# Reading an antibody interface on a CdiI immunity protein

Let's begin with a tryptophan. It sits on a loop of our target, a CdiI immunity protein domain-containing protein from Oxalobacteraceae, and both chains of our antibody Fv close around it.

Here is the target: MNDLPEPIKSILRDYCHVEWFEINELADDVRSGNRKFDVVALKEQFESMISEENDITQLVNSLTFNEFVSMDEVRSWLREIYSVVFPK

And here is the starting antibody: VH: QVQLKESGPDLVQPSQTLSLTCTVSGFSLTKNGVHWVRQPPGKGLEWVGTLLHNGKTYYNSALKSRLSISRDTSKNQVFLKLSSLETEDTAMYYCTRMQLGIQPSNPPDYWGQGTSVTVSS VL: DIQMTQTTSSLSASLGDRVTFSCRASQDINKFLNWYQQKPDGTVKLLIFYTNRLQSGVPSRFSGSGSGTDYSLTIANLEQEDFATYFCQQYAYPPYTFGSGTKLEIK

In silico complex, binder last:
Amino acid sequence: MNDLPEPIKSILRDYCHVEWFEINELADDVRSGNRKFDVVALKEQFESMISEENDITQLVNSLTFNEFVSMDEVRSWLREIYSVVFPK
Amino acid sequence: QVQLKESGPDLVQPSQTLSLTCTVSGFSLTKNGVHWVRQPPGKGLEWVGTLLHNGKTYYNSALKSRLSISRDTSKNQVFLKLSSLETEDTAMYYCTRMQLGIQPSNPPDYWGQGTSVTVSS
Amino acid sequence: DIQMTQTTSSLSASLGDRVTFSCRASQDINKFLNWYQQKPDGTVKLLIFYTNRLQSGVPSRFSGSGSGTDYSLTIANLEQEDFATYFCQQYAYPPYTFGSGTKLEIK
């Protein structure tokens, strides 16, 4: 088991938990400039996780209390979050 | 076996405080929170408030001035207190573990059976 | 707060019919919308999440669609167990409000 860097570890735990999904608030925080985290680092960390070759499924489940069964599910989910938070 | 069960008085008077308990089993309140939802007779569902796994609370703005949600994690209980009751607070009250994500296969939601509360003088 | 409007309070239909339920949000909710079924005994369960994703164990005759402010639930080939009340719920921004519900009654 490995740990994730900040800010993405806290973002996944706090914004992306299965019981309370605040992705639109995260997107607003990124856009407004009243952010409490390094936006550039966060964006790069999302991109790194999407391209991650190691199986981090259980690490993501432990942070978000999701029940993903594969990295393909995790990557698909991360891509959807990324597209909402960092639109083109 | 996730289960939630609501309990409390079925008849209360206006101006009193409603106290409901949601007793959970099959999960820890430190891993998943609980939402309270109510349904007045003949009407739709109304979100009342939420207590998250980390202890943070969120309340429906229309009820916030009269509402308190708390927990006892060692007893697997979540509490709802609604003060200054009015007849409009008559409703079926549910506690629920909702799944509010976007993952391809969402885990099931779990609802209590509900407890009927009548506010009548 | 975001209002969720289900203008039709009841629908009548026969076994085997196709019915569609409508739900409108007071602002763009970006597909963060769930559909719930409430049986006559009061039991509630999630059917569709994120507009069009079928919850595990829900028959494929249920489907959802929509974007922006306008959303719908469709039940094809109605069965006896489908006669219930259907609620939409937005979860784009708190408070995660519900529609008033549409009751599906047997004709």

Numbering is sequential along each chain. Antibody residues are marked VH or VL, and unmarked ones are the target's, like that tryptophan, Trp20. Every structure and every change in binding here is computed, not measured. We compare each design with the best so far, the baseline.

## Trp20 and its flanks

We start with isoleucine in place of VH Lys31 and asparagine in place of VL Phe32. In silico, affinity falls far below the baseline. The lysine lay against Phe65, and the phenylalanine against Phe21 and Asn24. Small, polar asparagine may cover that patch poorly, but we have no reliable pose to check.

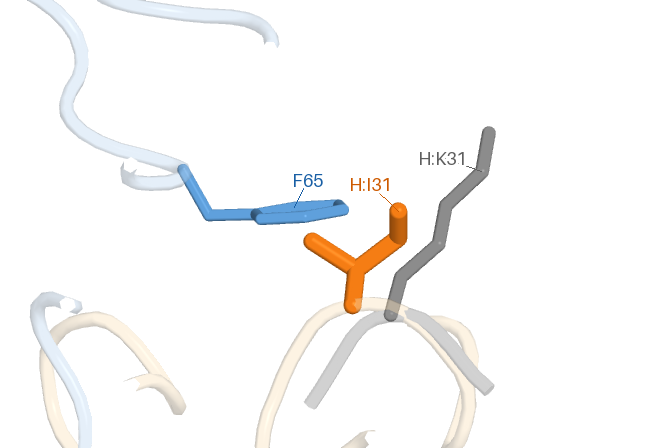
Isoleucine in place of VH Lys31 near Phe65, overlaid on the earlier pose, with the old side chain gray, the new orange and the target blue. Only one of the repeated predictions is pictured each time, with dashes for its possible hydrogen bonds; the text goes by what most predictions agree on, which may be fewer bonds.

When we put phenylalanine in place of VH Tyr58 and serine in place of VH Gln99, predicted binding declines sharply. The tyrosine rested on Trp20, while the glutamine only grazed Val18. With the new pose uncertain, those contacts don't explain so large a loss.

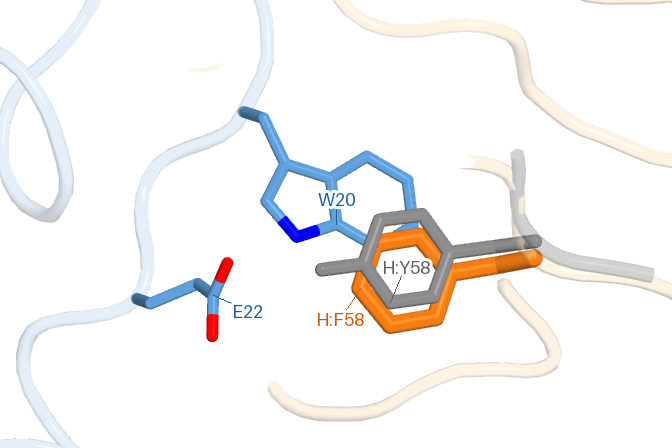
Phenylalanine in place of VH Tyr58 near Trp20 and Glu22, overlaid on the earlier pose.

Consider glutamate in place of VH Pro107 and aspartate in place of VL Tyr96: modelled binding goes far down. No dependable pose emerges. The old residues touched Glu67 and Trp20, so we may be setting acid against acid and trading an aromatic wall for a charge.

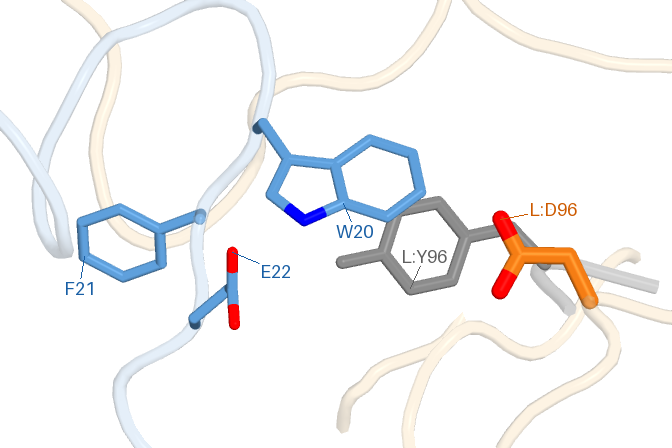
Aspartate in place of VL Tyr96 near Trp20, Phe21 and Glu22, overlaid on the earlier pose.

## Along Val18 and Glu19

Next come glutamine in place of VH Met98 and leucine in place of VH Pro107. Predicted affinity: much worse. The methionine brushed Val18 and Glu19, and the proline met Glu67. Either replacement might reshape VH CDR3, though the model cannot place this variant with confidence.

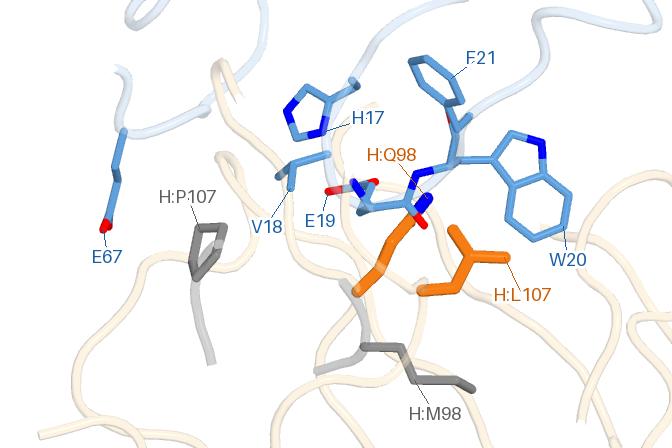
Glutamine in place of VH Met98 and leucine in place of VH Pro107 near Val18, Glu19 and Glu67, overlaid on the earlier pose.

Phenylalanine in place of VH Leu100, again with leucine in place of VH Pro107, is predicted to make a tighter binder. The ring adds packing on Glu19 while the backbone hydrogen bond to Val18 survives. VH Ile102 reaches Ile81, and VH Gln103 bonds to Ser76 and Glu80. The leucine still touches Glu67 and is evidently tolerated, which casts suspicion on the previous design's glutamine. This pair becomes our baseline.

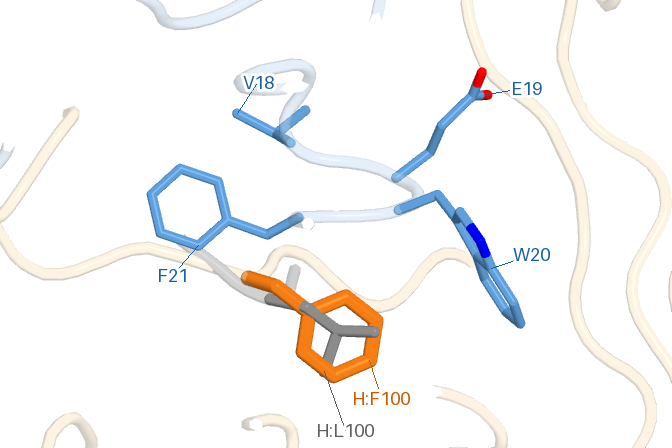
Phenylalanine in place of VH Leu100, beside Val18, Glu19, Trp20 and Phe21.

Now take valine in place of VH Lys31 and histidine in place of VH Gly33. Computed affinity drops far below the baseline. Valine keeps the Phe65 contact. Histidine touches His17, Glu19 and Trp20, but the glycine's backbone bond to Glu19 disappears, as does the one from VH His35. There may simply be no room here for a large side chain.

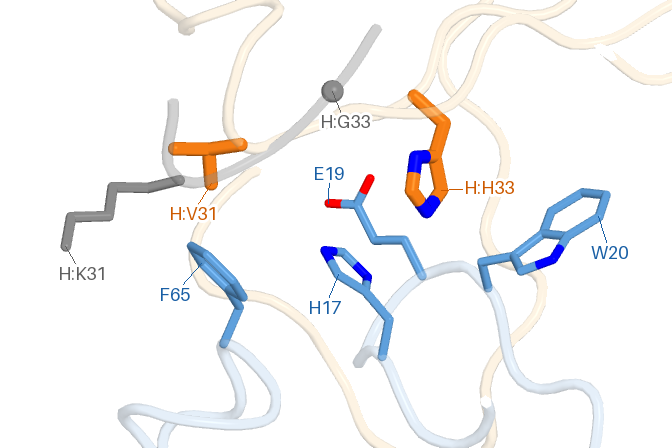
Histidine in place of VH Gly33 and valine in place of VH Lys31, with His17, Glu19, Trp20 and Phe65.

## The walls around Trp20

With leucine in place of VH Tyr58 and phenylalanine in place of VL Tyr96, predicted binding declines steeply. Both tyrosines lined Trp20, and VL Tyr96 also bonded to the Phe21 backbone. Phenylalanine lacks the hydroxyl for that, a plausible cost, although no trustworthy pose confirms it.

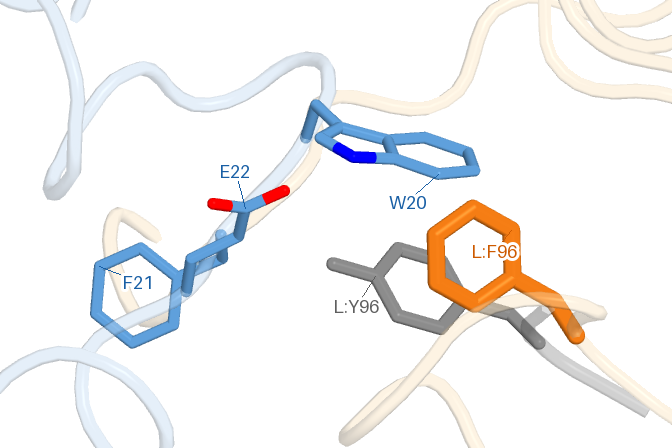
Phenylalanine in place of VL Tyr96 near Trp20, Phe21 and Glu22, overlaid on the earlier pose.

Consider lysine in place of VH Tyr58 and asparagine in place of VH Asp109: modelled binding goes up. Lysine still lies against Trp20, while VH position 109 makes no lasting contact either way. Both make the antibody more positive, which may suit this acidic site. VH Gln103 trades Ser76 for Asn66 and Phe68, and VH Phe100 lets go of Glu19. We carry both replacements forward.

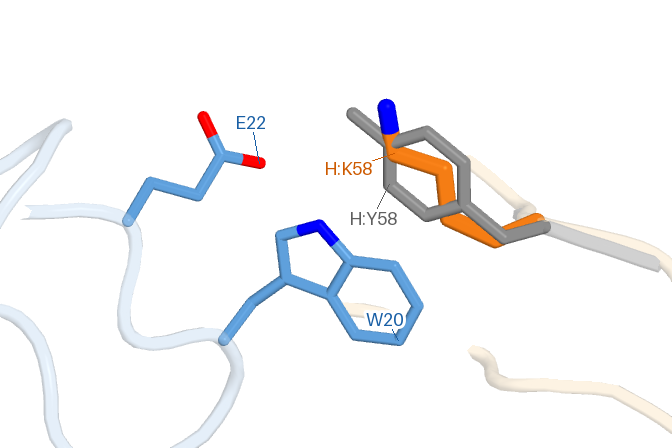
Lysine in place of VH Tyr58, beside Trp20 and Glu22.

Next are tryptophan in place of VH Leu52 and methionine in place of VH Lys58. Predicted affinity: far worse. The tryptophan still meets Glu19 and Trp20, but the pose shifts, and Trp20 loses VH His35, VH Trp47 and VH position 58. The larger ring probably crowds the pocket.

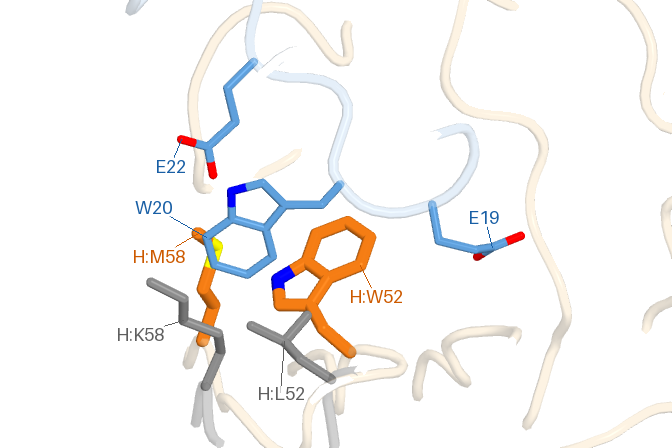
Tryptophan in place of VH Leu52 and methionine in place of VH Lys58, with Glu19, Trp20 and Glu22.

## Between Val18 and Asp28

Valine in place of VH Phe100, with leucine in place of VL Tyr93, is expected to make a much weaker binder. Valine keeps the Val18 backbone bond and touches Trp20 and Phe21. Leucine, however, gives up the tyrosine's packing on Asn24, Glu25 and Asp28 and its hydrogen bond to Asp28, perhaps the greater cost.

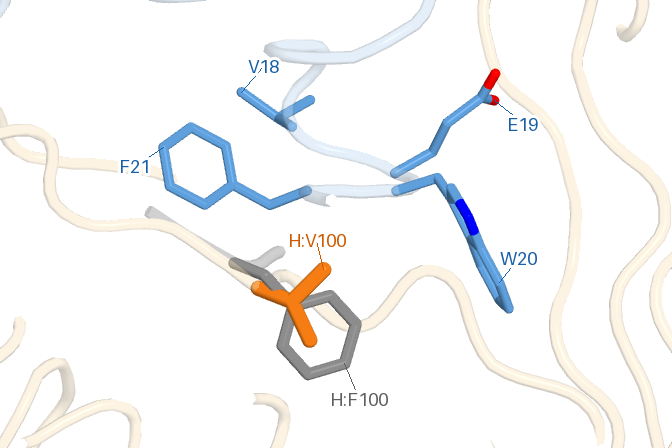
Valine in place of VH Phe100, beside Val18, Glu19, Trp20 and Phe21.

Now tyrosine returns in place of VH Lys58, with lysine in place of VH Gln99. In silico, affinity slips below the baseline. The tyrosine rests on Trp20, and the new lysine keeps Val18 while adding Phe65 and a salt bridge to Glu67. These contacts don't account for the decline, so an extra salt bridge is no guarantee.

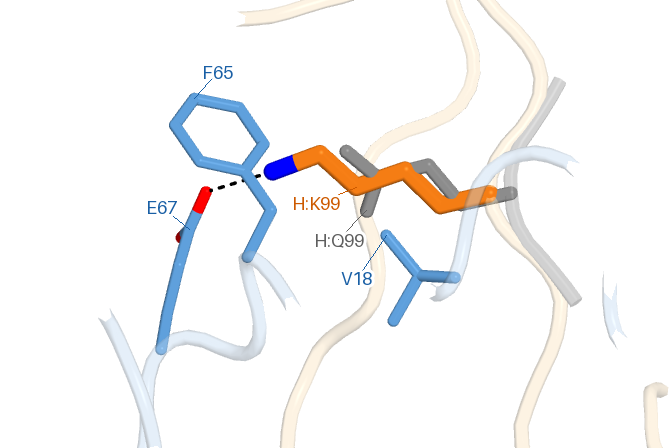
Lysine in place of VH Gln99, with Val18, Phe65 and Glu67.

When we put serine in place of VH Phe100 and tryptophan in place of VL Phe32, predicted binding falls sharply. The Val18 backbone bond persists, and tryptophan keeps Phe21, Ile23 and Asn24, though not Val84. But Phe21 loses both VL Tyr91 and its bond from VL Tyr96, suggesting that the changes in size unsettle the neighbors.

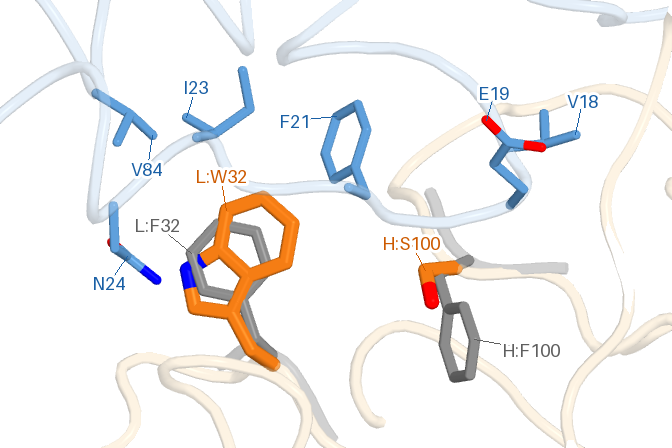
Tryptophan in place of VL Phe32 and serine in place of VH Phe100, with Val18, Phe21, Ile23, Asn24 and Val84.

Consider leucine in place of both VH Arg97 and VL Tyr91: modelled binding goes far down. The VL leucine hardly reaches Phe21, where the ring had packed. The arginine only skimmed Glu67, yet the variant also loses bonds to Glu19 from VH His35 and VH His53, so it may have had a supporting role.

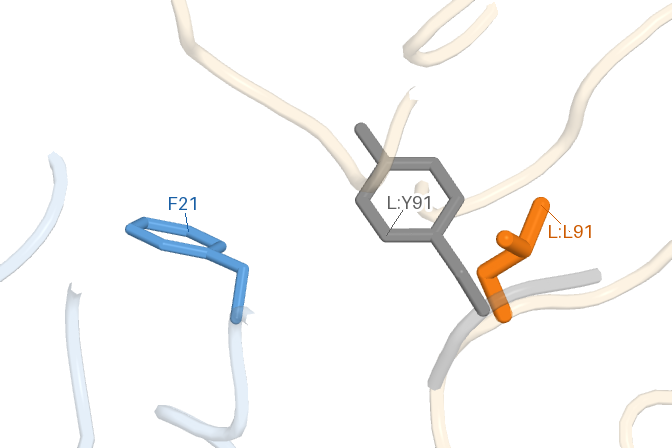
Leucine in place of VL Tyr91, beside Phe21.

## The helical face and the Phe65 edge

Next come proline in place of VH Gly101 and serine in place of VL Arg53. Predicted affinity: much worse. Serine cannot replace the arginine's salt bridge to Glu80. The glycine only grazed Phe21, but proline may constrain the loop, since VH Gln103 loses its Asn66 bond and VH Pro104 leaves Glu73.

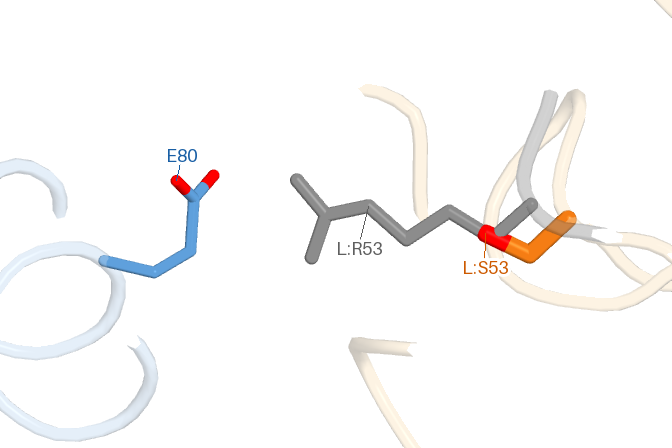
Serine in place of VL Arg53, with Glu80.

Tyrosine in place of VH Gln103, with methionine in place of VL Pro94, is predicted to make a weaker binder. The tyrosine settles on Ser76, abandoning the Asn66 bond and Phe68. Methionine still touches Trp20, but VH His35 loses its hold on Glu19 and Trp20. Either disturbance could be responsible.

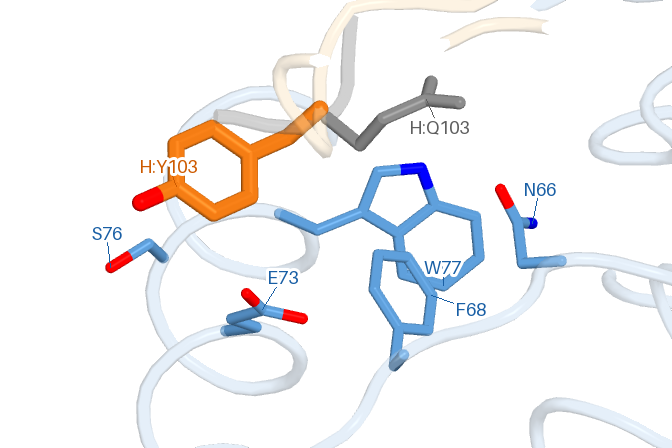
Tyrosine in place of VH Gln103, with Asn66, Phe68, Glu73, Ser76 and Trp77.

Now take tyrosine in place of VH Lys31 and threonine in place of VL Tyr50. Computed affinity declines from the baseline. The new ring only brushes Glu19 and Phe65, where lysine packed against Phe65, and threonine loses a faint Glu80 contact. VH His35 again disengages, hinting that the disturbance spreads to the pocket.

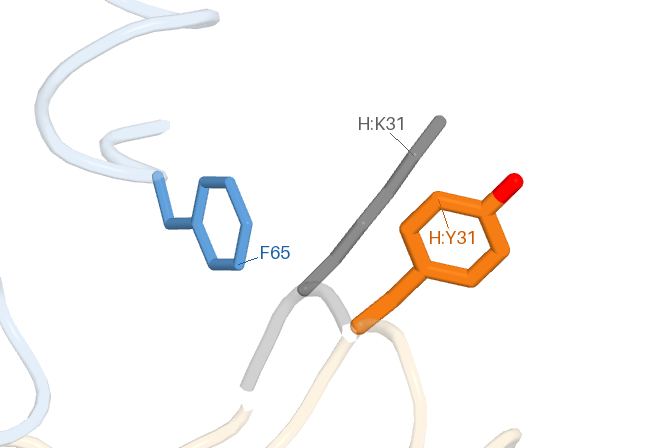
Tyrosine in place of VH Lys31, beside Phe65.

When we put tryptophan in place of VH Phe27 and phenylalanine in place of VL Tyr91, predicted binding improves. The larger tryptophan reaches Phe65, which its predecessor did not steadily touch, and VH Asn32 gains His17. The VL ring stays on Phe21 without its hydroxyl. We keep both, though we cannot divide the credit.

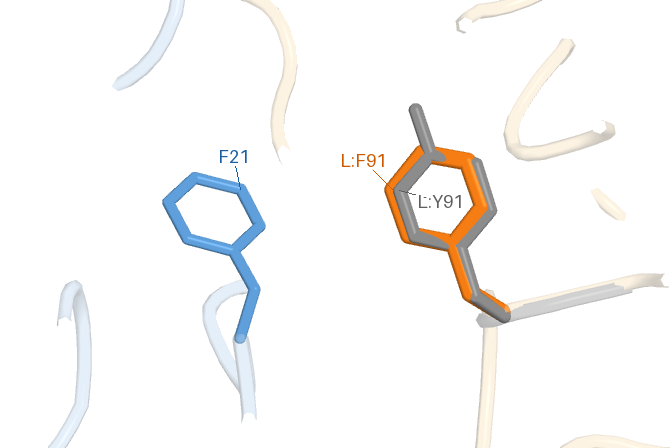
Phenylalanine in place of VL Tyr91, beside Phe21.

## What this target wants

That design is our best, predicted to bind far better than the start, with a confidently modelled interface. It carries VH Trp27, Lys58, Phe100, Leu107 and Asn109, plus VL Phe91.

Its sequence is: VH: QVQLKESGPDLVQPSQTLSLTCTVSGWSLTKNGVHWVRQPPGKGLEWVGTLLHNGKTKYNSALKSRLSISRDTSKNQVFLKLSSLETEDTAMYYCTRMQFGIQPSNLPNYWGQGTSVTVSS VL: DIQMTQTTSSLSASLGDRVTFSCRASQDINKFLNWYQQKPDGTVKLLIFYTNRLQSGVPSRFSGSGSGTDYSLTIANLEQEDFATYFCQQFAYPPYTFGSGTKLEIK

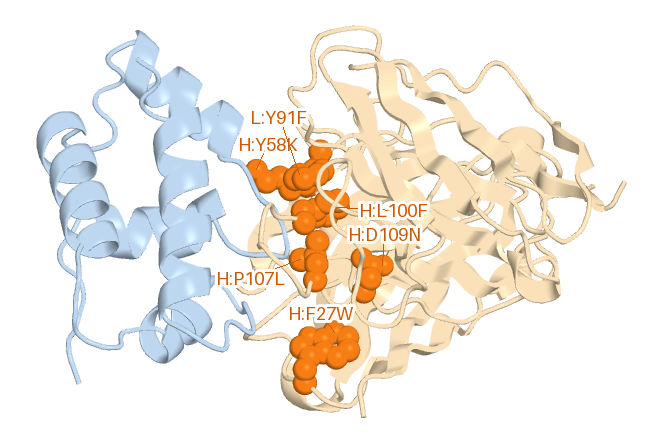
The final complex, target pale blue and antibody pale orange, with side chains that differ from the start as orange spheres.

Because replacements came in pairs, advice on any one position is an inference. The predictions favor a snug enclosure for Trp20: VH His35, Trp47, Thr50, Leu52 and Lys58, with VL Pro94 and Tyr96. They favor keeping the hydrogen bonds along His17 to Glu19, with VH Gly33 small, VH His53 in place and a large hydrophobic residue at VH 100.

Phe21 appears to want rings at VL 32 and 91, and Phe65 suits VH Trp27 and Lys31. At the polar rim, the models favor VL Tyr93 for Asp28, VL Arg53 for Glu80 and VH Gln103 for Asn66. They disfavor adding acids, crowding the Trp20 pocket, and collecting new contacts at the expense of the bonds to Glu19.